Researcher: The target is the flagellar protein FliT from Clostridium.

Target sequence: MNNEMERYKELSKSMLDALEKEDYDEFDSLLYKRQEIIDSFTENNDSDYFEVLYDKYDIKSIDMKMKRLLRKYIENTKTEIKEYKLKMQSNESYISVKKENINIFSKRV

Starting minibinder: MDEEELEDFLDWLESAFSEEAREKAKEVIEQIRKNLEEFKRLREEGADPEEIDRLYGLPILAEVAKALILAIQAEEEEE

The two are predicted to dock like this:
Amino acid sequence: MNNEMERYKELSKSMLDALEKEDYDEFDSLLYKRQEIIDSFTENNDSDYFEVLYDKYDIKSIDMKMKRLLRKYIENTKTEIKEYKLKMQSNESYISVKKENINIFSKRV
Amino acid sequence: MDEEELEDFLDWLESAFSEEAREKAKEVIEQIRKNLEEFKRLREEGADPEEIDRLYGLPILAEVAKALILAIQAEEEEE
Repeated sequence: MNNEMERYKELSKSMLDALEKEDYDEFDSLLYKRQEIIDSFTENNDSDYFEVLYDKYDIKSIDMKMKRLLRKYIENTKTEIKEYKLKMQSNESYISVKKENINIFSKRV
Repeated sequence: MDEEELEDFLDWLESAFSEEAREKAKEVIEQIRKNLEEFKRLREEGADPEEIDRLYGLPILAEVAKALILAIQAEEEEE
């Protein structure tokens, strides 16, 4: 198909749009379809050709935007969970500190 | 996301979520581990790091995000 990399690029743009809308189910579905195109190049031993077309169609810039959005989501979510758990630990740490003191004596033995 | 970052994420996930929550994301976590092993294999075979990133970089981040979503949803149901 002379349009495989055009389809790859259009899928990539749709994936970016899905990420901007935080529609991760749609993103995952589109990614699966995009990866099928890579599999086709690999099965035909055209991986070097895929690299040339990847550069020619400027896919890297779209991929970098998507990676940035995903990394941002991951890091923001990890930070929120850390802050939430620190708040919960602060409420629970009063009790847990007492339990840890008991275990400290066991550990010294 | 590289091998070290991915290993750190998996370690963090074990500490941040209950076993029940992680069980809901089990299949995605297993896929992440498989991709990590493939990264290691390709790097040991001398594959170009940029080529590895073009093929696996985005899918790995997507799997990480998906594992987070599933684990968070599972913990919300637990209380």

Modeller: All structures and outcomes here are computed, with effects judged at the predicted interface rather than measured.

Researcher: The first step changes the binder from A to Y at position 16 and P to H at position 59. A16's backbone hydrogen-bonds to target K85, and P59 rests against target Q35. Does this qualify as an improvement?

Modeller: It doesn't; predicted binding is about flat, so the starting design remains the current lead. Both contacts persist, and binder Y16 and W12 reach target K82, apparently to little benefit.

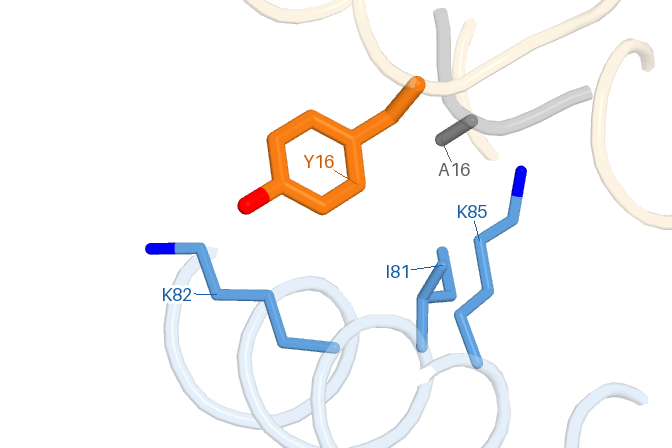
A to Y at position 16, with the old side chain gray, the new one orange and target I81, K82 and K85 blue. Here and below, any dashes link polar atoms that lie close in one sampled model; the text goes by what most predictions agree on, which may be fewer bonds.

Researcher: Pair A to Y at position 16 with I to Y at position 69, where isoleucine touches target Y24 and Y73. Which way does binding move?

Modeller: Neither way appreciably, as modelled. Y16 lies against target I81, K82 and K85, but Y69 only grazes target Y73, and binder L58 loses target F27. Gains and losses may cancel; neither substitution stays.

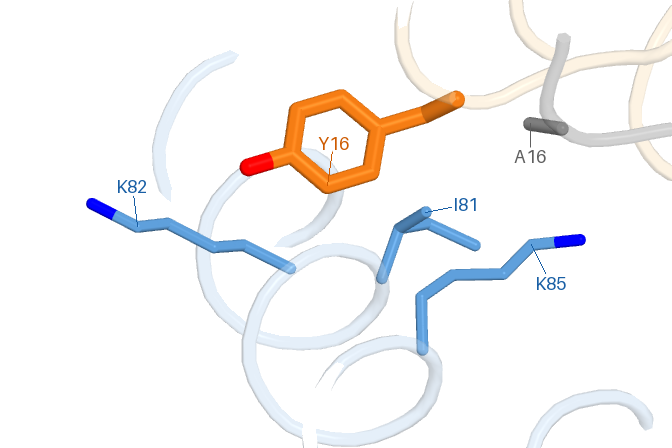
A to Y at position 16, beside target I81, K82 and K85.

Researcher: Is E to N at position 51 with L to V at position 58 worth pursuing? Binder E51 sits against the target's own E51, while L58 touches target F27, M66 and K67.

Modeller: Yes, it is predicted to bind better and becomes the current lead. N51 only brushes target E51, V58 meets target D63 and M66, and binder R54 gains a salt bridge to target D55. Less repulsion between acids may help, though neither substitution is tested alone.

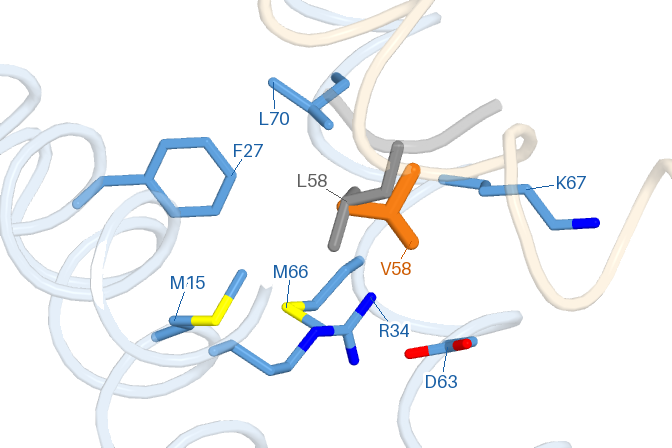
L to V at position 58, with target F27, D63, M66 and K67.

Researcher: Do V to I at position 58 and K to Y at position 66 make the cut? V58 touches target D63 and M66; K66 forms a salt bridge with target D28.

Modeller: They don't; predicted binding goes down. I58 adds target K67, Y66 trades the bridge for contact with target F105, and binder R54 loses target D55. The broken charge pairs may outweigh the added packing.

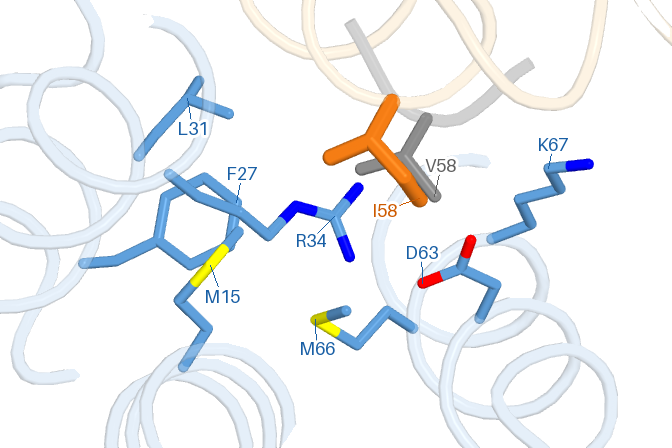
V to I at position 58, near target D63, M66 and K67.

Researcher: Take R to G at position 54, Y to F at position 56 and V to I at position 58. R54 touches target Y54 and pairs with target E51 and D55, Y56 has no stable partner, and V58 touches target D63 and M66. Which direction?

Modeller: Sharply downward, in the prediction. G54 offers only a backbone hydrogen bond to target Q35, F56 stays unengaged, and I58 adds target K67 and L70. Losing arginine's salt bridges is a plausible contributor, and glycine tends to destabilize helices.

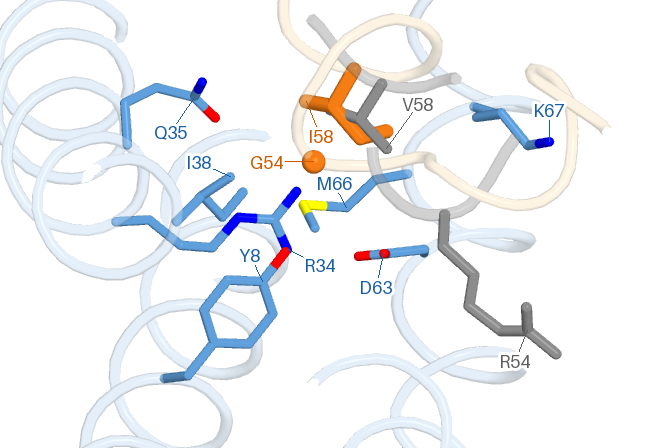
V to I at position 58 and R to G at position 54, with target Q35, D63, M66 and K67.

Researcher: Is M to F at position 1 with W to R at position 12 worth keeping? M1 grazes target R71, and W12 lies against target K78 and I81.

Modeller: No, it is expected to bind far worse. Neither new residue holds a target contact, and binder E5 loses its bridge to target R71. Arginine may be a poor replacement for a ring beside the target's lysines.

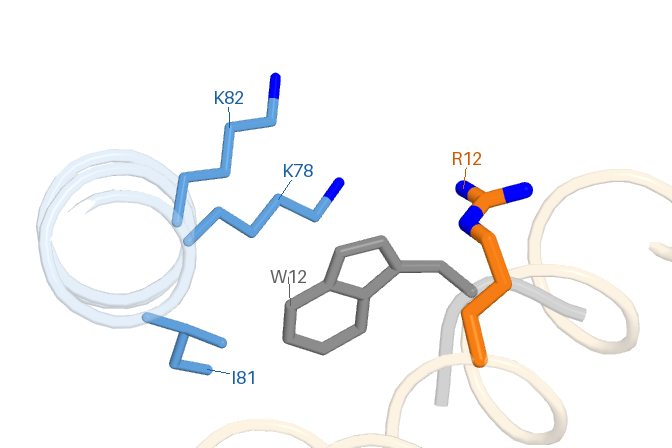
W to R at position 12, beside target K78, I81 and K82.

Researcher: Does W to Y at position 12 alone qualify, replacing that same ring against target K78 and I81?

Modeller: It qualifies; computed binding goes up, making this the current lead. Y12 keeps only K78, but binder F9 and L68 now also touch that lysine, and binder L61 reaches target I74. The smaller ring may let its neighbours settle closer.

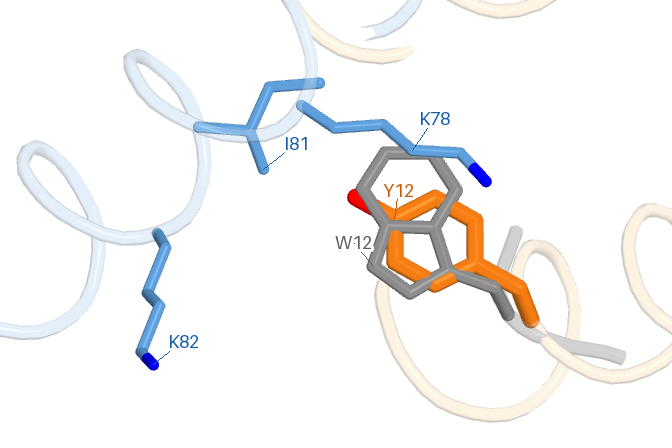
W to Y at position 12, beside target K78, I81 and K82.

Researcher: What direction does R to I at position 54 take? Arginine here touches target E51 and Y54 and bridges to target D55.

Modeller: Downward: modelled binding deteriorates. I54 contacts target F50, E51 and Y54 but cannot form a salt bridge. Together with the glycine variant, this suggests that the acidic patch favors a positive charge.

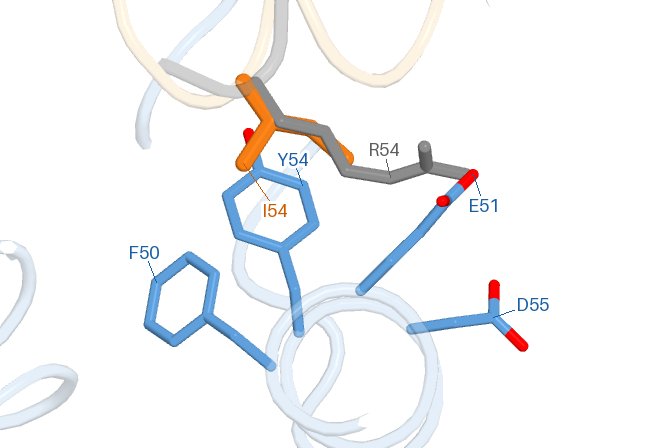
R to I at position 54, with target F50, E51, Y54 and D55.

Researcher: Is F to Y at position 9 with E to M at position 75 worth pursuing? F9 touches target K78, and E75 pairs with target K85.

Modeller: No, predicted binding is worse. Y9 shifts to target I74 and M75 to target Y84, while binder L61 and A65 lose I74. Either the missing salt bridge or the disturbed packing could be responsible.

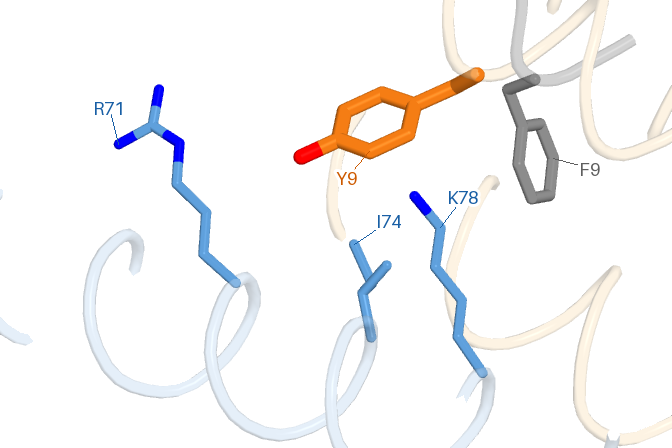
F to Y at position 9, near target R71, I74 and K78.

Researcher: This step combines E to M at position 20, L to E at position 55 and L to K at position 61. E20 has no regular partner, L55 touches target F50, and L61 touches target K67, L70, R71 and I74. Does it qualify?

Modeller: It doesn't; predicted binding falls steeply. The binder cannot be placed reliably, so its new contacts are unknown. Putting charges where leucines meet largely nonpolar surface is the likely cost.

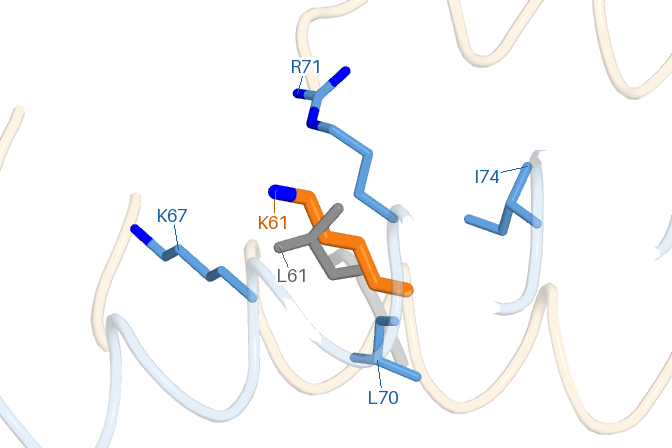
L to K at position 61, with target K67, L70, R71 and I74.

Researcher: Which way does A to L at position 65 move things? Alanine sits against target Y73 and I74.

Modeller: There is no clear change in predicted binding, so alanine stays. L65 adds target Y24 and F105, but binder P59 loses target Q35 and binder I69 loses target Y73. The extra bulk seems merely to redistribute contact.

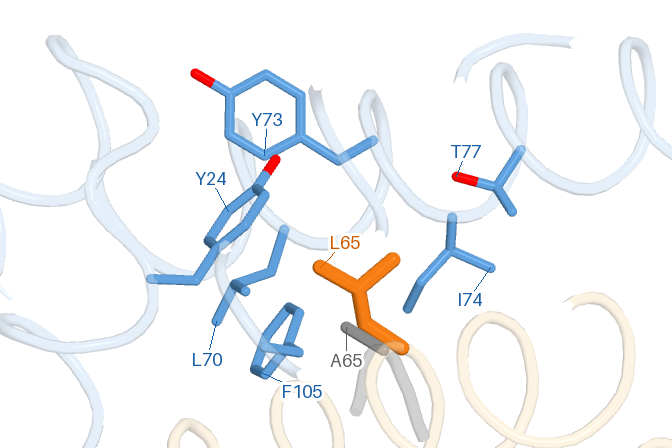
A to L at position 65, among target Y24, Y73, I74 and F105.

Researcher: Is F to W at position 17 worthwhile? This loop residue leans on target I81.

Modeller: No, it is modelled to bind far worse. W17 still touches I81, but binder F9, P59 and I72 lose target K78, Q35 and Y84, respectively. The larger ring may shift how the whole binder sits.

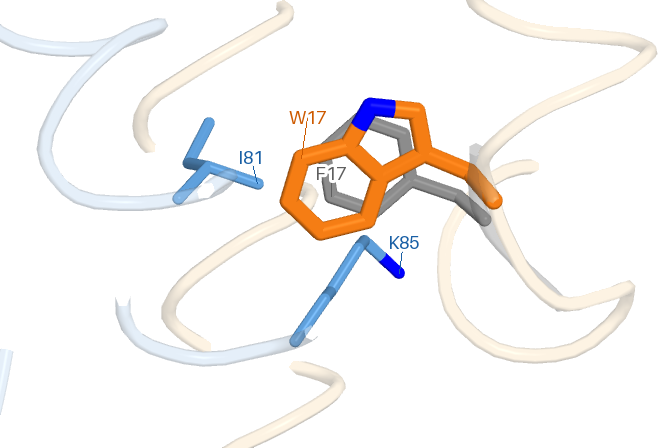
F to W at position 17, beside target I81 and K85.

Researcher: Do E to M at position 20 and E to Y at position 78 earn a place? Neither glutamate consistently touches the target.

Modeller: They don't; expected binding goes down. Neither replacement engages the target either. Packing shifts elsewhere, with both gains and losses, but the contacts don't clearly explain the decline.

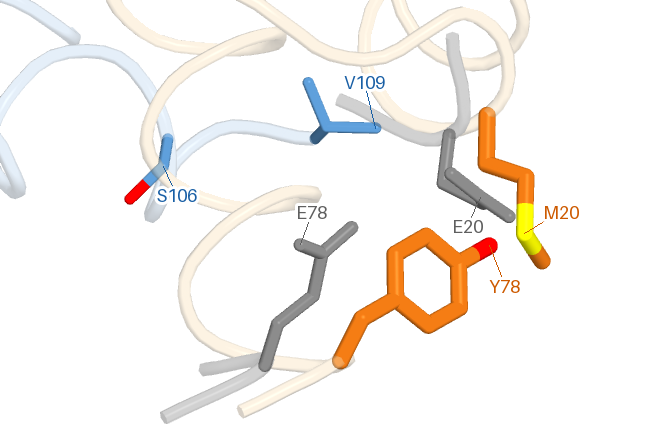
E to Y at position 78 and E to M at position 20, with target S106 and V109.

Researcher: For E to L at position 5, where glutamate forms a salt bridge with target R71, what is the direction?

Modeller: Steeply downward for predicted binding. L5 only skims R71, and binder F9, L61 and I72 lose target K78, I74 and Y84, respectively. The charge pair probably helps anchor the binder's first helix.

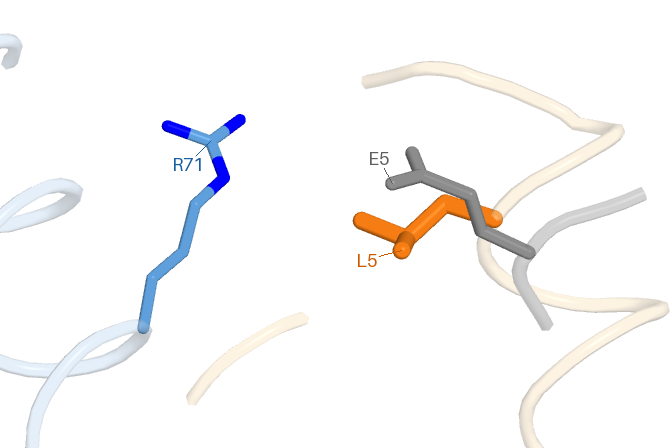
E to L at position 5, beside target R71.

Researcher: Consider A to W at position 62, E to K at position 76 and E to N at position 79. The old residues touch target F27, Y84 and M88, respectively. Is this worth pursuing?

Modeller: Yes, it binds better in the prediction and becomes the current lead. W62 spreads across target Y24, F27, D28 and L31, hydrogen-bonding to D28. K76 keeps target Y84, while N79 keeps target M88 and hydrogen-bonds to Y84. Tryptophan plausibly fills unused space, but the credit cannot be divided among these substitutions.

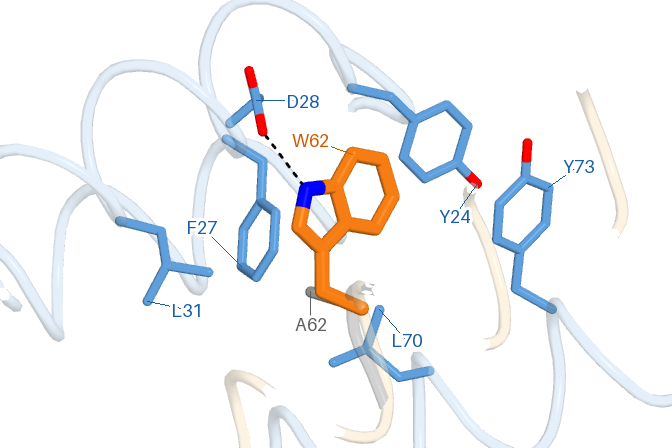
A to W at position 62, among target Y24, F27, D28 and L31.

Researcher: Do V to R at position 64, E to K at position 75 and K to H at position 76 qualify? V64 touches target I74, E75 bridges to target K85, and K76 touches target Y84.

Modeller: They don't; computed binding drops sharply. R64 keeps target I74, K75 moves to target Y84, and H76 disengages. Reversing the charge facing target K85 may contribute, consistent with the earlier decline when methionine replaces E75.

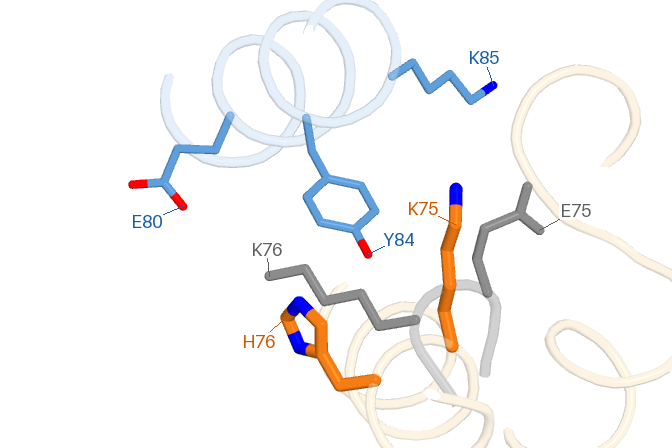
E to K at position 75 and K to H at position 76, with target E80, Y84 and K85.

Researcher: Which design is best overall?

Modeller: The current lead, predicted to bind far better than the start, with a confidently modelled interface. It carries W to Y at position 12, E to N at position 51, L to V at position 58, A to W at position 62, E to K at position 76 and E to N at position 79.

Final sequence: MDEEELEDFLDYLESAFSEEAREKAKEVIEQIRKNLEEFKRLREEGADPENIDRLYGVPILWEVAKALILAIQAEKEEN

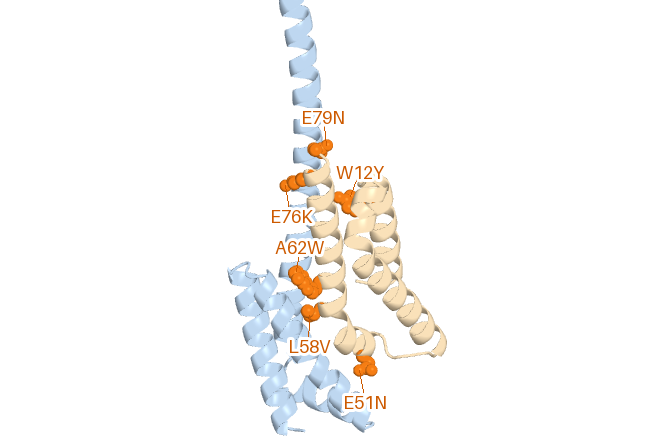
The final complex, with the target pale blue, the binder pale orange and side chains that differ from the start as orange spheres.

Researcher: What does this target want from a binder?

Modeller: The predictions favor a nonpolar face on the binder's third helix: L55 against target I38 and F50, V58 against target M66, L61 against target L70, and a large ring at position 62 against target Y24 and F27. Beside it, they favor moderately sized binder aromatics, F9 and Y12 on target K78 and F17 on target I81.

They also favor complementary charges. Single substitutions support binder E5 facing target R71 and binder R54 facing target E51 and D55. Support for binder K66 with target D28, binder E75 with target K85, and neutral binder N51 comes only from combined changes.

The predictions argue against breaking those salt bridges, charging the nonpolar face, or using tryptophan at binder positions 12 and 17. Added bulk appears to offer little when it merely displaces neighbouring contacts.